Engineer: The target is a phage protein with this sequence: MIKNSLQAKELAVILSVSKSKAGQIIRELNKELEDEGYIAIRGRIPVQLAREKFPYHGLSDERIMEALKKENE

The starting antibody Fv, numbered sequentially along each chain, is: VH: QVQLQESGPGLVKPSQTLSLTCTVSGGSITSSNAYYSWIRQPPGKGLEWIGVILYGVSPNYSPSLKSRVSISWDTSKNQFSLKLSSVTPADTAVYYCARADVSRRRDGLDYWGQGTMVTVSS VL: QSALTQPPSVSGTPGQSVTISCAGANNDVVYYDYVSWYQQLPGTAPKLMIYKVSNRPSGIPDRFSGSKSGNTASLTISGLQAEDEADYYCASFGTSDPLVFGTGTKLTVL

Folding the sequences together gives this model.
Amino acid sequence: MIKNSLQAKELAVILSVSKSKAGQIIRELNKELEDEGYIAIRGRIPVQLAREKFPYHGLSDERIMEALKKENE
Amino acid sequence: QVQLQESGPGLVKPSQTLSLTCTVSGGSITSSNAYYSWIRQPPGKGLEWIGVILYGVSPNYSPSLKSRVSISWDTSKNQFSLKLSSVTPADTAVYYCARADVSRRRDGLDYWGQGTMVTVSS
Amino acid sequence: QSALTQPPSVSGTPGQSVTISCAGANNDVVYYDYVSWYQQLPGTAPKLMIYKVSNRPSGIPDRFSGSKSGNTASLTISGLQAEDEADYYCASFGTSDPLVFGTGTKLTVL
């Protein structure tokens, strides 16, 4: 079963940004989750949160599965 | 309150580059929670998305226009701009800039400029 | 570019309800939880009426409601008023196109 969360490496592919920038984005989004009362996991964000935050980057199921597949290689 | 205003020439000759600027007030273009977009509407026709930019992330463009379009920032003026190269009369349209607030699981283009008519003609 | 199909026109009388459909052409229409609806009054910019299928932005009357069933989203306008006469566009995300607008519907209030 493929993971339901994204790490900086995977998010960097999806957004066409550096891994460092993707890591910064993950930290910012996890701060928002915590501010809303959710438990955030360091270094990862849920796939559904990524869909909600980056709707205009074409986060189709195909693109998300492609990014997760690269991590498993 | 966020406001957007398009500016640029209303007439462009074929083969030239169309260049428009959107000035944003009441909100920051460097927000990580706001996408900024260009949309166009040929006279009497529907809306066509051109592209979108989020500060600190690569732009995303309509596949049909990707080879001719770029969207860029001027953060000192709180502006973003559209360049569309090699225009033809088919690029005649009203051009809109717009914002999407994606904070708190929202989406949709919630603020639009008034639009500016650009005619491509010899 | 993929398109979302809308009826070209709908009409109603003041006080009635009308529904405007928005359908993907095939299974490549992206997740329908991200459907938005825009009203465009003559000579003006579009205005966001509904986002994420059924959510109203602040300031939008509750007589505007959105829903979905299968590959079809719907905008319903109850208590129709003369000022509702406009063009209406849905939008969503395609697998190939990050944003896709519907073909547009002209609403006439009789």

Analyst: All structures and binding changes here are computed predictions, with no measurement to confirm them.

Engineer: With H: and L: marking the heavy and light chains, and target residues unprefixed, could H:L109F boost binding?

Analyst: Yes, it is predicted to boost binding. In CDR-H3, H:Leu109 only grazes Tyr56, whereas phenylalanine packs against it, probably because the larger ring fills the space better. L:Tyr32 also gains a hydrogen bond to the Asp61 backbone, and L:Tyr34 meets Pro55. This becomes the baseline for the next step.

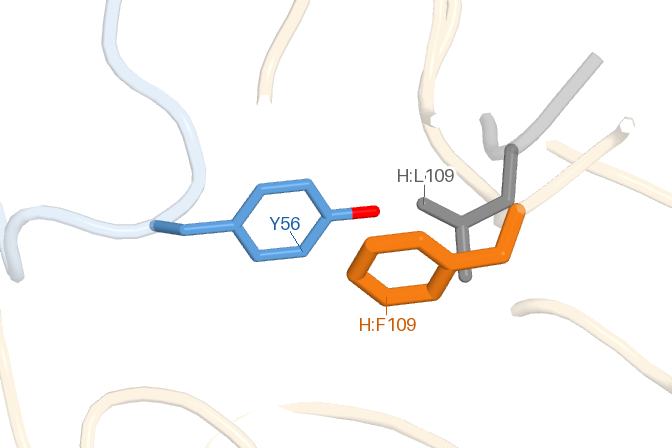
H:L109F beside Tyr56, with the old side chain gray, the new one orange and the target blue. These views use one predicted model apiece and draw its polar contacts as dashes; some don't hold up in repeat predictions, and the text doesn't count them.

Engineer: Does H:Y35H improve complementarity at the interface?

Analyst: Yes, predicted binding improves. In CDR-H1, H:Tyr35 lies against Phe54, Pro55, Tyr56 and His57 and hydrogen-bonds to His57. Histidine keeps the Tyr56 contact and bonds to the Lys53 backbone instead. H:Val102 gains packing on Lys53, while L:Tyr34 loses Pro55. A compact ring bonding to the backbone may outweigh broader contact. The substitution is kept.

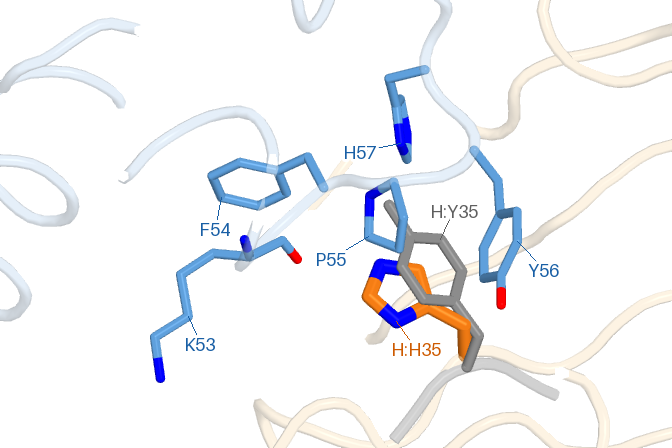
H:Y35H with target residues Lys53 through His57.

Engineer: What's the effect of H:D107P with L:Y34F?

Analyst: Positive, by prediction. H:Asp107 in CDR-H3 hardly reaches Pro55 or Tyr56, while proline rests against Pro55. In CDR-L1, L:Phe34 keeps the tyrosine's Arg51 contact and adds Glu52. Elsewhere, L:Lys52 gains a salt bridge to Glu52 and H:Arg105 meets Leu49. A nonpolar ring plausibly suits Pro55 better than a charge, but neither substitution can be credited alone. Both join the baseline.

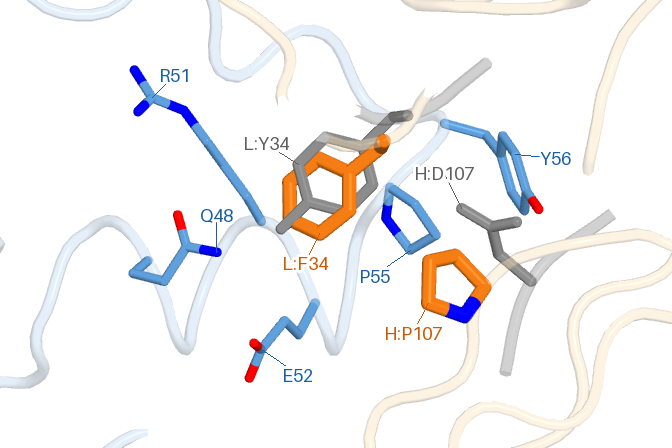
H:D107P and L:Y34F with Arg51, Glu52, Pro55 and Tyr56 of the target.

Engineer: Is H:V102M with H:F109E favourable or unfavourable?

Analyst: Strongly unfavourable in the prediction. In the baseline's CDR-H3, H:Val102 packs against Lys53 and Pro55 and bonds to Lys53 through its backbone, while H:Phe109 contacts Tyr56. The variant cannot be placed reliably on the target, so its contacts are unknown. Burying a charge beside Tyr56 is one possible cause. Neither is kept.

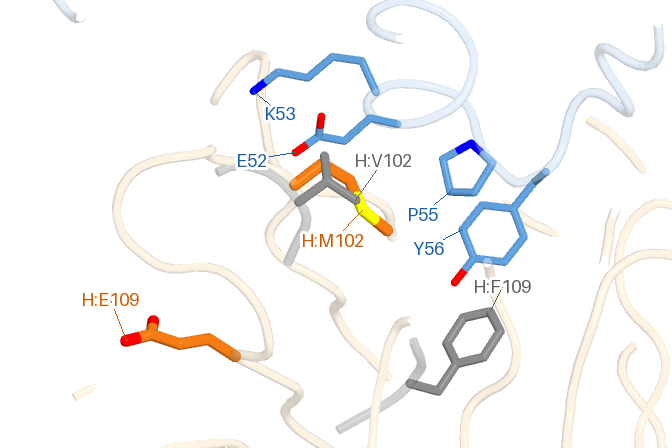
H:V102M and H:F109E with the target's Glu52, Lys53, Pro55 and Tyr56.

Engineer: Could H:A100L, H:V102I and H:G108Y together strengthen binding?

Analyst: No, they are expected to weaken it greatly. In the baseline, H:Ala100 touches Tyr56, the H:Gly108 backbone bonds to it, and H:Val102 lies against Lys53 and Pro55. No dependable bound structure emerges afterwards. All three CDR-H3 residues grow, so crowding is a reasonable guess. The baseline stands.

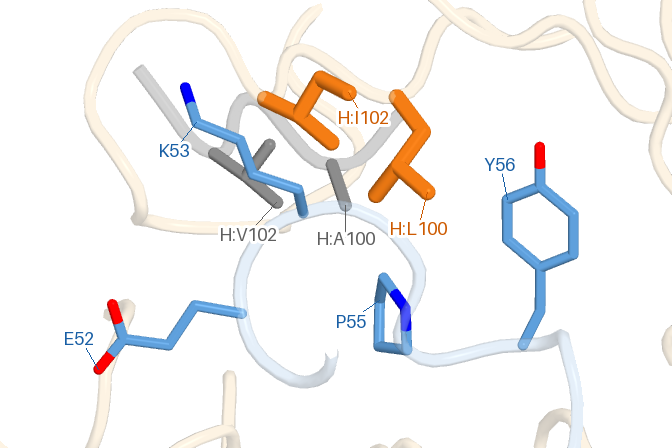
H:A100L and H:V102I with the target's Glu52, Lys53, Pro55 and Tyr56.

Engineer: Do H:S58G, H:N60S and H:A100S improve the fit?

Analyst: Yes, modelled binding improves. In CDR-H2, H:Ser58 touches Ser16 and bonds to its backbone; glycine instead makes backbone hydrogen bonds with Leu15 and His57. H:Ser60 preserves the asparagine's bond to the Tyr56 backbone and its His57 contact. H:Ser100 packs against Tyr56 as alanine does, and adds a hydrogen bond. The L:Thr95 and L:Ser96 backbones gain bonds to Ser60 and Arg63, though H:His35 loses contact with Phe54. Small residues may allow closer seating, but their separate shares are unknown. All three carry forward.

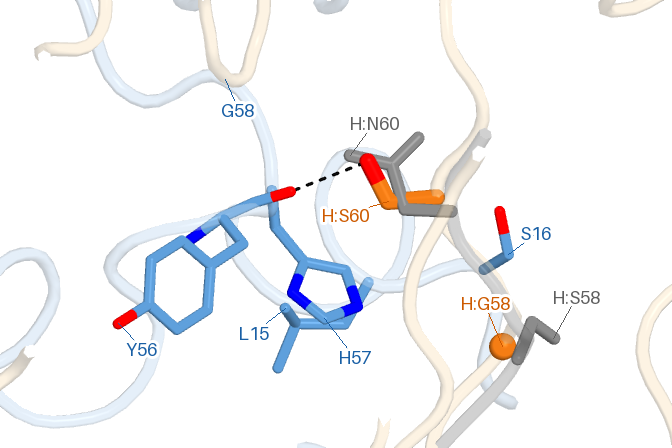
H:S58G and H:N60S with the target's Leu15, Ser16, Tyr56 and His57.

Engineer: What's the effect of H:V102P, H:F109E and L:L99F?

Analyst: Negative, with a large predicted loss. H:Pro102 keeps Pro55 but loses valine's packing and backbone bond with Lys53, perhaps because proline has no amide hydrogen. H:Glu109 gives up the Tyr56 contact, as does H:Ser100. In CDR-L3, L:Phe99 touches Tyr56 as leucine does. New salt bridges from H:Arg104 to Glu36 and Glu52 apparently cannot compensate, and H:Arg105 loses Glu36. All are dropped.

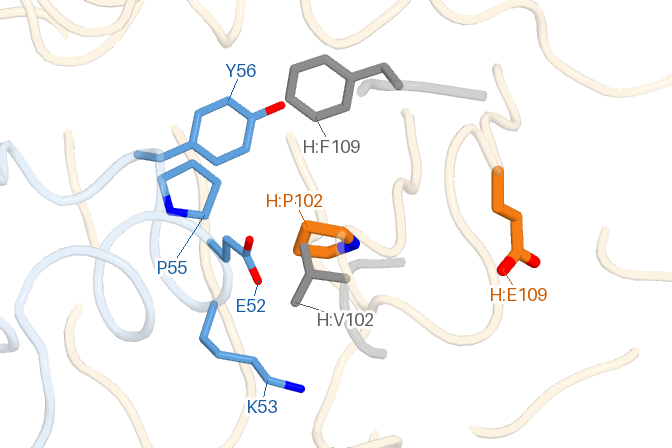
H:V102P and H:F109E with the target's Glu52, Lys53, Pro55 and Tyr56.

Engineer: State whether H:S60Q, L:Y32H and L:D97E together are favourable or unfavourable.

Analyst: Unfavourable, as computed. H:Gln60 still touches His57 but lacks serine's bond to the Tyr56 backbone. In CDR-L1, L:Tyr32 packs against Arg51 and Ser60 and bonds to Glu62 and the Asp61 backbone; histidine holds none of these. Neither L:Asp97 nor its replacement has a lasting contact. L:Asp28 also ends up near Asp61, so repulsion may compound the lost bonds. None is kept.

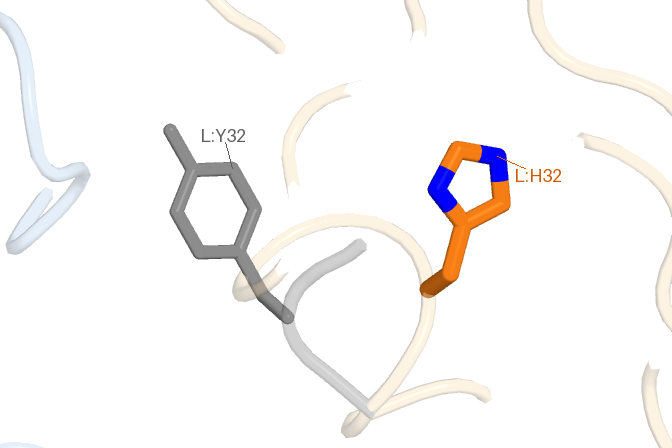
L:Y32H, with the old binder laid onto the new pose.

Engineer: Could H:V57K raise affinity?

Analyst: No, predicted affinity falls. H:Val57 in CDR-H2 rests on Leu15, while lysine lies against Ile25 and Phe54. These nonpolar neighbours probably suit a charged side chain poorly. H:His35 gains packing, but L:Tyr31 loses its bond to Asp61. Valine stays.

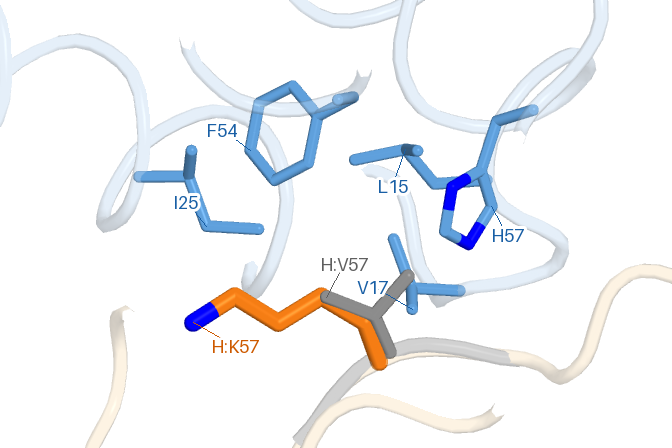
H:V57K with the target's Leu15, Val17, Ile25, Phe54 and His57.

Engineer: Does L:Y32T improve complementarity?

Analyst: No, predicted binding is about unchanged. Threonine loses the tyrosine's contacts with Arg51, Ser60, Asp61 and Glu62. However, neighbouring L:Tyr31 takes over the packing on Arg51 and Ser60 and the bond to the Asp61 backbone, which may cushion the loss. The baseline keeps L:Tyr32.

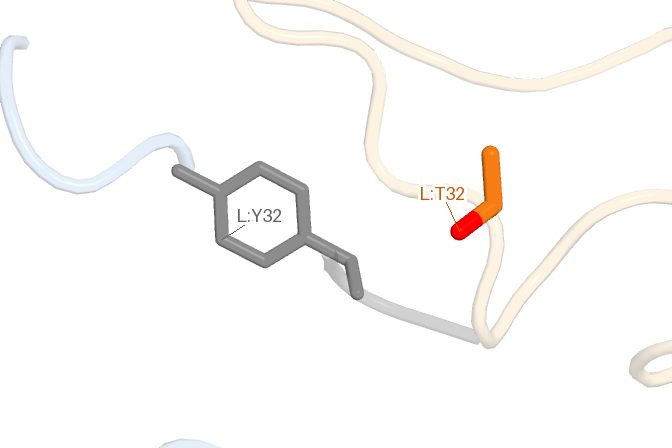
L:Y32T, with the old binder superimposed on the new pose.

Engineer: How does H:S103K affect binding?

Analyst: Neutral, by prediction. H:Ser103 in CDR-H3 only brushes Lys53. The new lysine bonds to it through the backbone, so its charge has no evident partner. H:His35 gains packing on Phe54 and Pro55 while L:Ser96 loses its Arg63 bond, possibly an even trade. Serine stays.

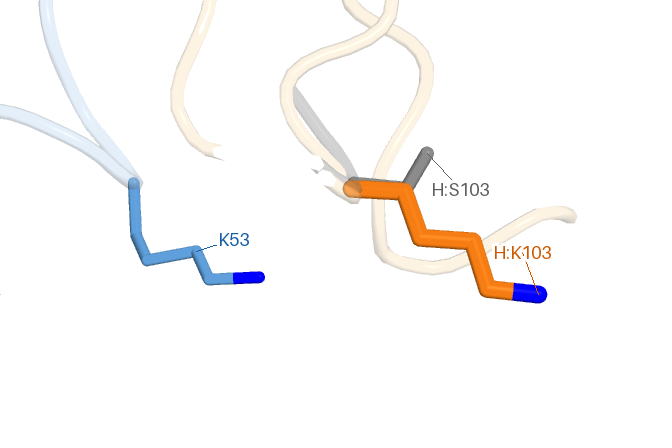
H:S103K beside the target's Lys53.

Engineer: Is H:H35F with H:G56Y favourable or unfavourable?

Analyst: Unfavourable in the model. H:Phe35 packs along Lys53 through Tyr56 but cannot make histidine's bond to the Lys53 backbone. In CDR-H2, H:Tyr56 leans on Lys21, which glycine scarcely reaches. H:Asn33 and H:Val102 also lose their bonds to Lys53. Extra packing seems not to repay those bonds, though either substitution could be responsible. Both are dropped.

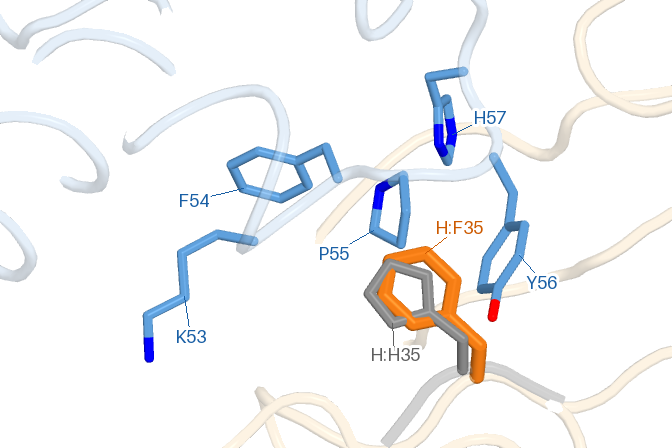
H:H35F with target residues Lys53 through His57.

Engineer: Could H:G108M boost binding?

Analyst: No, it is expected to reduce binding. The H:Gly108 backbone hydrogen-bonds to Tyr56, whereas methionine makes only glancing contact. The bonds from H:Asn33 to Lys53 and L:Ser96 to Arg63 also disappear. The loop probably needs glycine's size or flexibility here, consistent with the earlier step containing H:G108Y. Glycine stays.

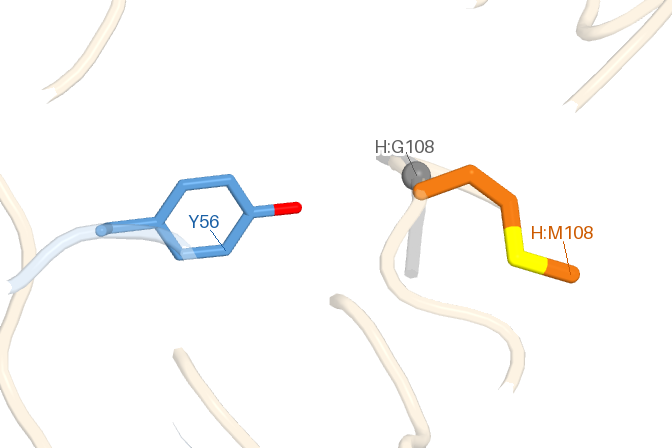
H:G108M beside the target's Tyr56.

Engineer: Does L:P98S make the interface fit better?

Analyst: No, computed binding worsens. L:Pro98 in CDR-L3 sits against Gly58, while serine finds no stable partner. L:Asp97 picks up Gly58 and Ser60, but L:Tyr31 loses its Asp61 bond and L:Tyr32 its packing on Arg51 and Ser60. Proline's rigidity may help position the light-chain loops, and it remains in the baseline.

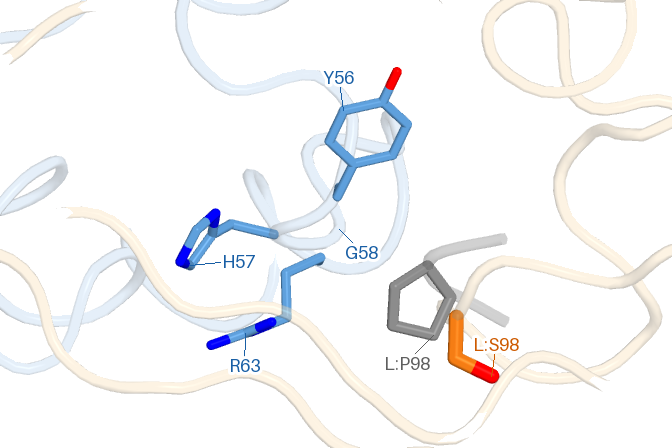
L:P98S with the target's Tyr56, His57, Gly58 and Arg63.

Engineer: What's the effect of L:F34Q with L:L99F?

Analyst: Neutral, as modelled. L:Phe34 packs against Arg51, Glu52 and Pro55, while glutamine just skims Arg51 and Pro55. L:Phe99 retains leucine's Tyr56 contact. L:Phe93 gains Leu59, but hydrogen bonds to Lys53, Ser60 and Arg63 are lost elsewhere. The contacts don't explain the level result. Neither is adopted.

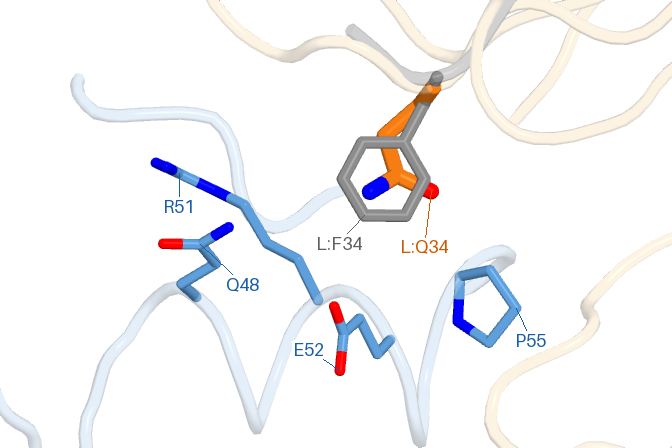
L:F34Q with the target's Gln48, Arg51, Glu52 and Pro55.

Engineer: State whether L:F93T, L:T95D and L:P98Y together are favourable or unfavourable.

Analyst: Unfavourable, by prediction. All lie in CDR-L3. L:Phe93 packs against Arg51 and Ser60, whereas threonine merely grazes Pro55. L:Thr95 touches Glu62 and bonds to Ser60 through its backbone; aspartate does neither, perhaps repelled by Glu62. L:Tyr98 trades proline's Gly58 contact for a bond to Arg63, and L:Asp97 gains bonds to Gly58 and Ser60. The losses seem to dominate, with no single cause isolated. The baseline stands.

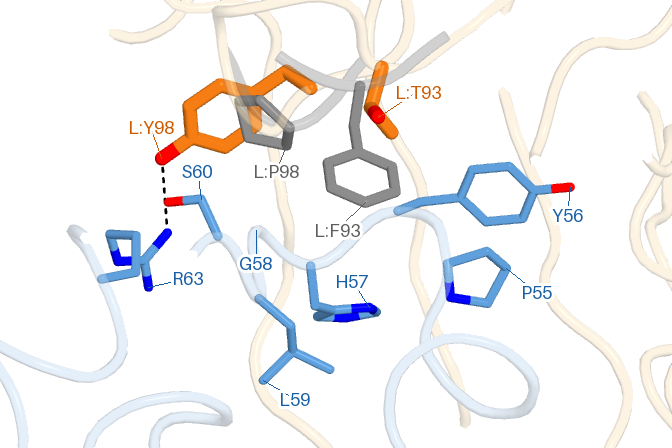
L:P98Y and L:F93T with target residues Pro55 through Ser60 and Arg63.

Engineer: Which design is best overall?

Analyst: The baseline from step six, predicted to bind far better than the start. It carries H:Y35H, H:S58G, H:N60S, H:A100S, H:D107P, H:L109F and L:Y34F.

Its sequence is: VH: QVQLQESGPGLVKPSQTLSLTCTVSGGSITSSNAHYSWIRQPPGKGLEWIGVILYGVGPSYSPSLKSRVSISWDTSKNQFSLKLSSVTPADTAVYYCARSDVSRRRPGFDYWGQGTMVTVSS VL: QSALTQPPSVSGTPGQSVTISCAGANNDVVYYDFVSWYQQLPGTAPKLMIYKVSNRPSGIPDRFSGSKSGNTASLTISGLQAEDEADYYCASFGTSDPLVFGTGTKLTVL

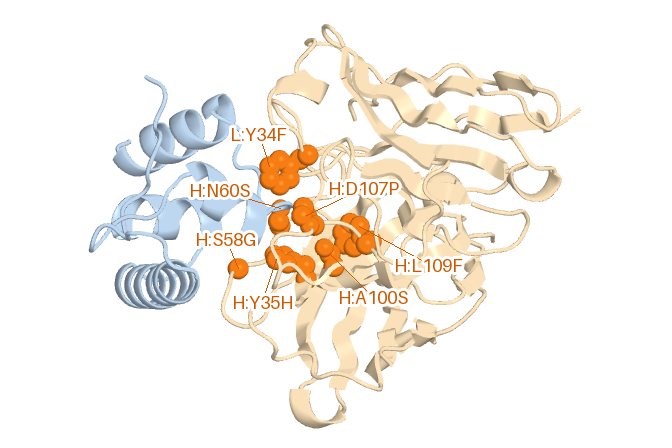
The final complex, with the target pale blue, the binder pale orange and side chains that differ from the start as orange spheres.

Engineer: What does this target want from a binder?

Analyst: The predictions favour a close fit around Pro55 and Tyr56. Aromatic H:Phe109 packs against Tyr56 alongside H:Val52 and L:Leu99, while small H:Ser60, H:Ser100 and H:Gly108 hydrogen-bond to it. Nonpolar H:Val102, H:Pro107 and L:Phe34 cover Pro55, and compact, polar H:His35 bonds to the Lys53 backbone.

Around that centre, they favour nonpolar H:Val57 and tiny H:Gly58 at Leu15, and L:Pro98 at Gly58. L:Phe93 packs against Arg51 and Ser60, and positive H:Arg105 and L:Lys52 pair with Glu52. H:Ser103, L:Tyr32, L:Phe34 and L:Leu99 tolerate some change.

They argue against bulk in place of H:Gly108, lysine in place of H:Val57 and removing L:Pro98. Combined substitutions also suggest avoiding an acid in place of H:Phe109, and avoiding extra packing that costs hydrogen bonds to Lys53.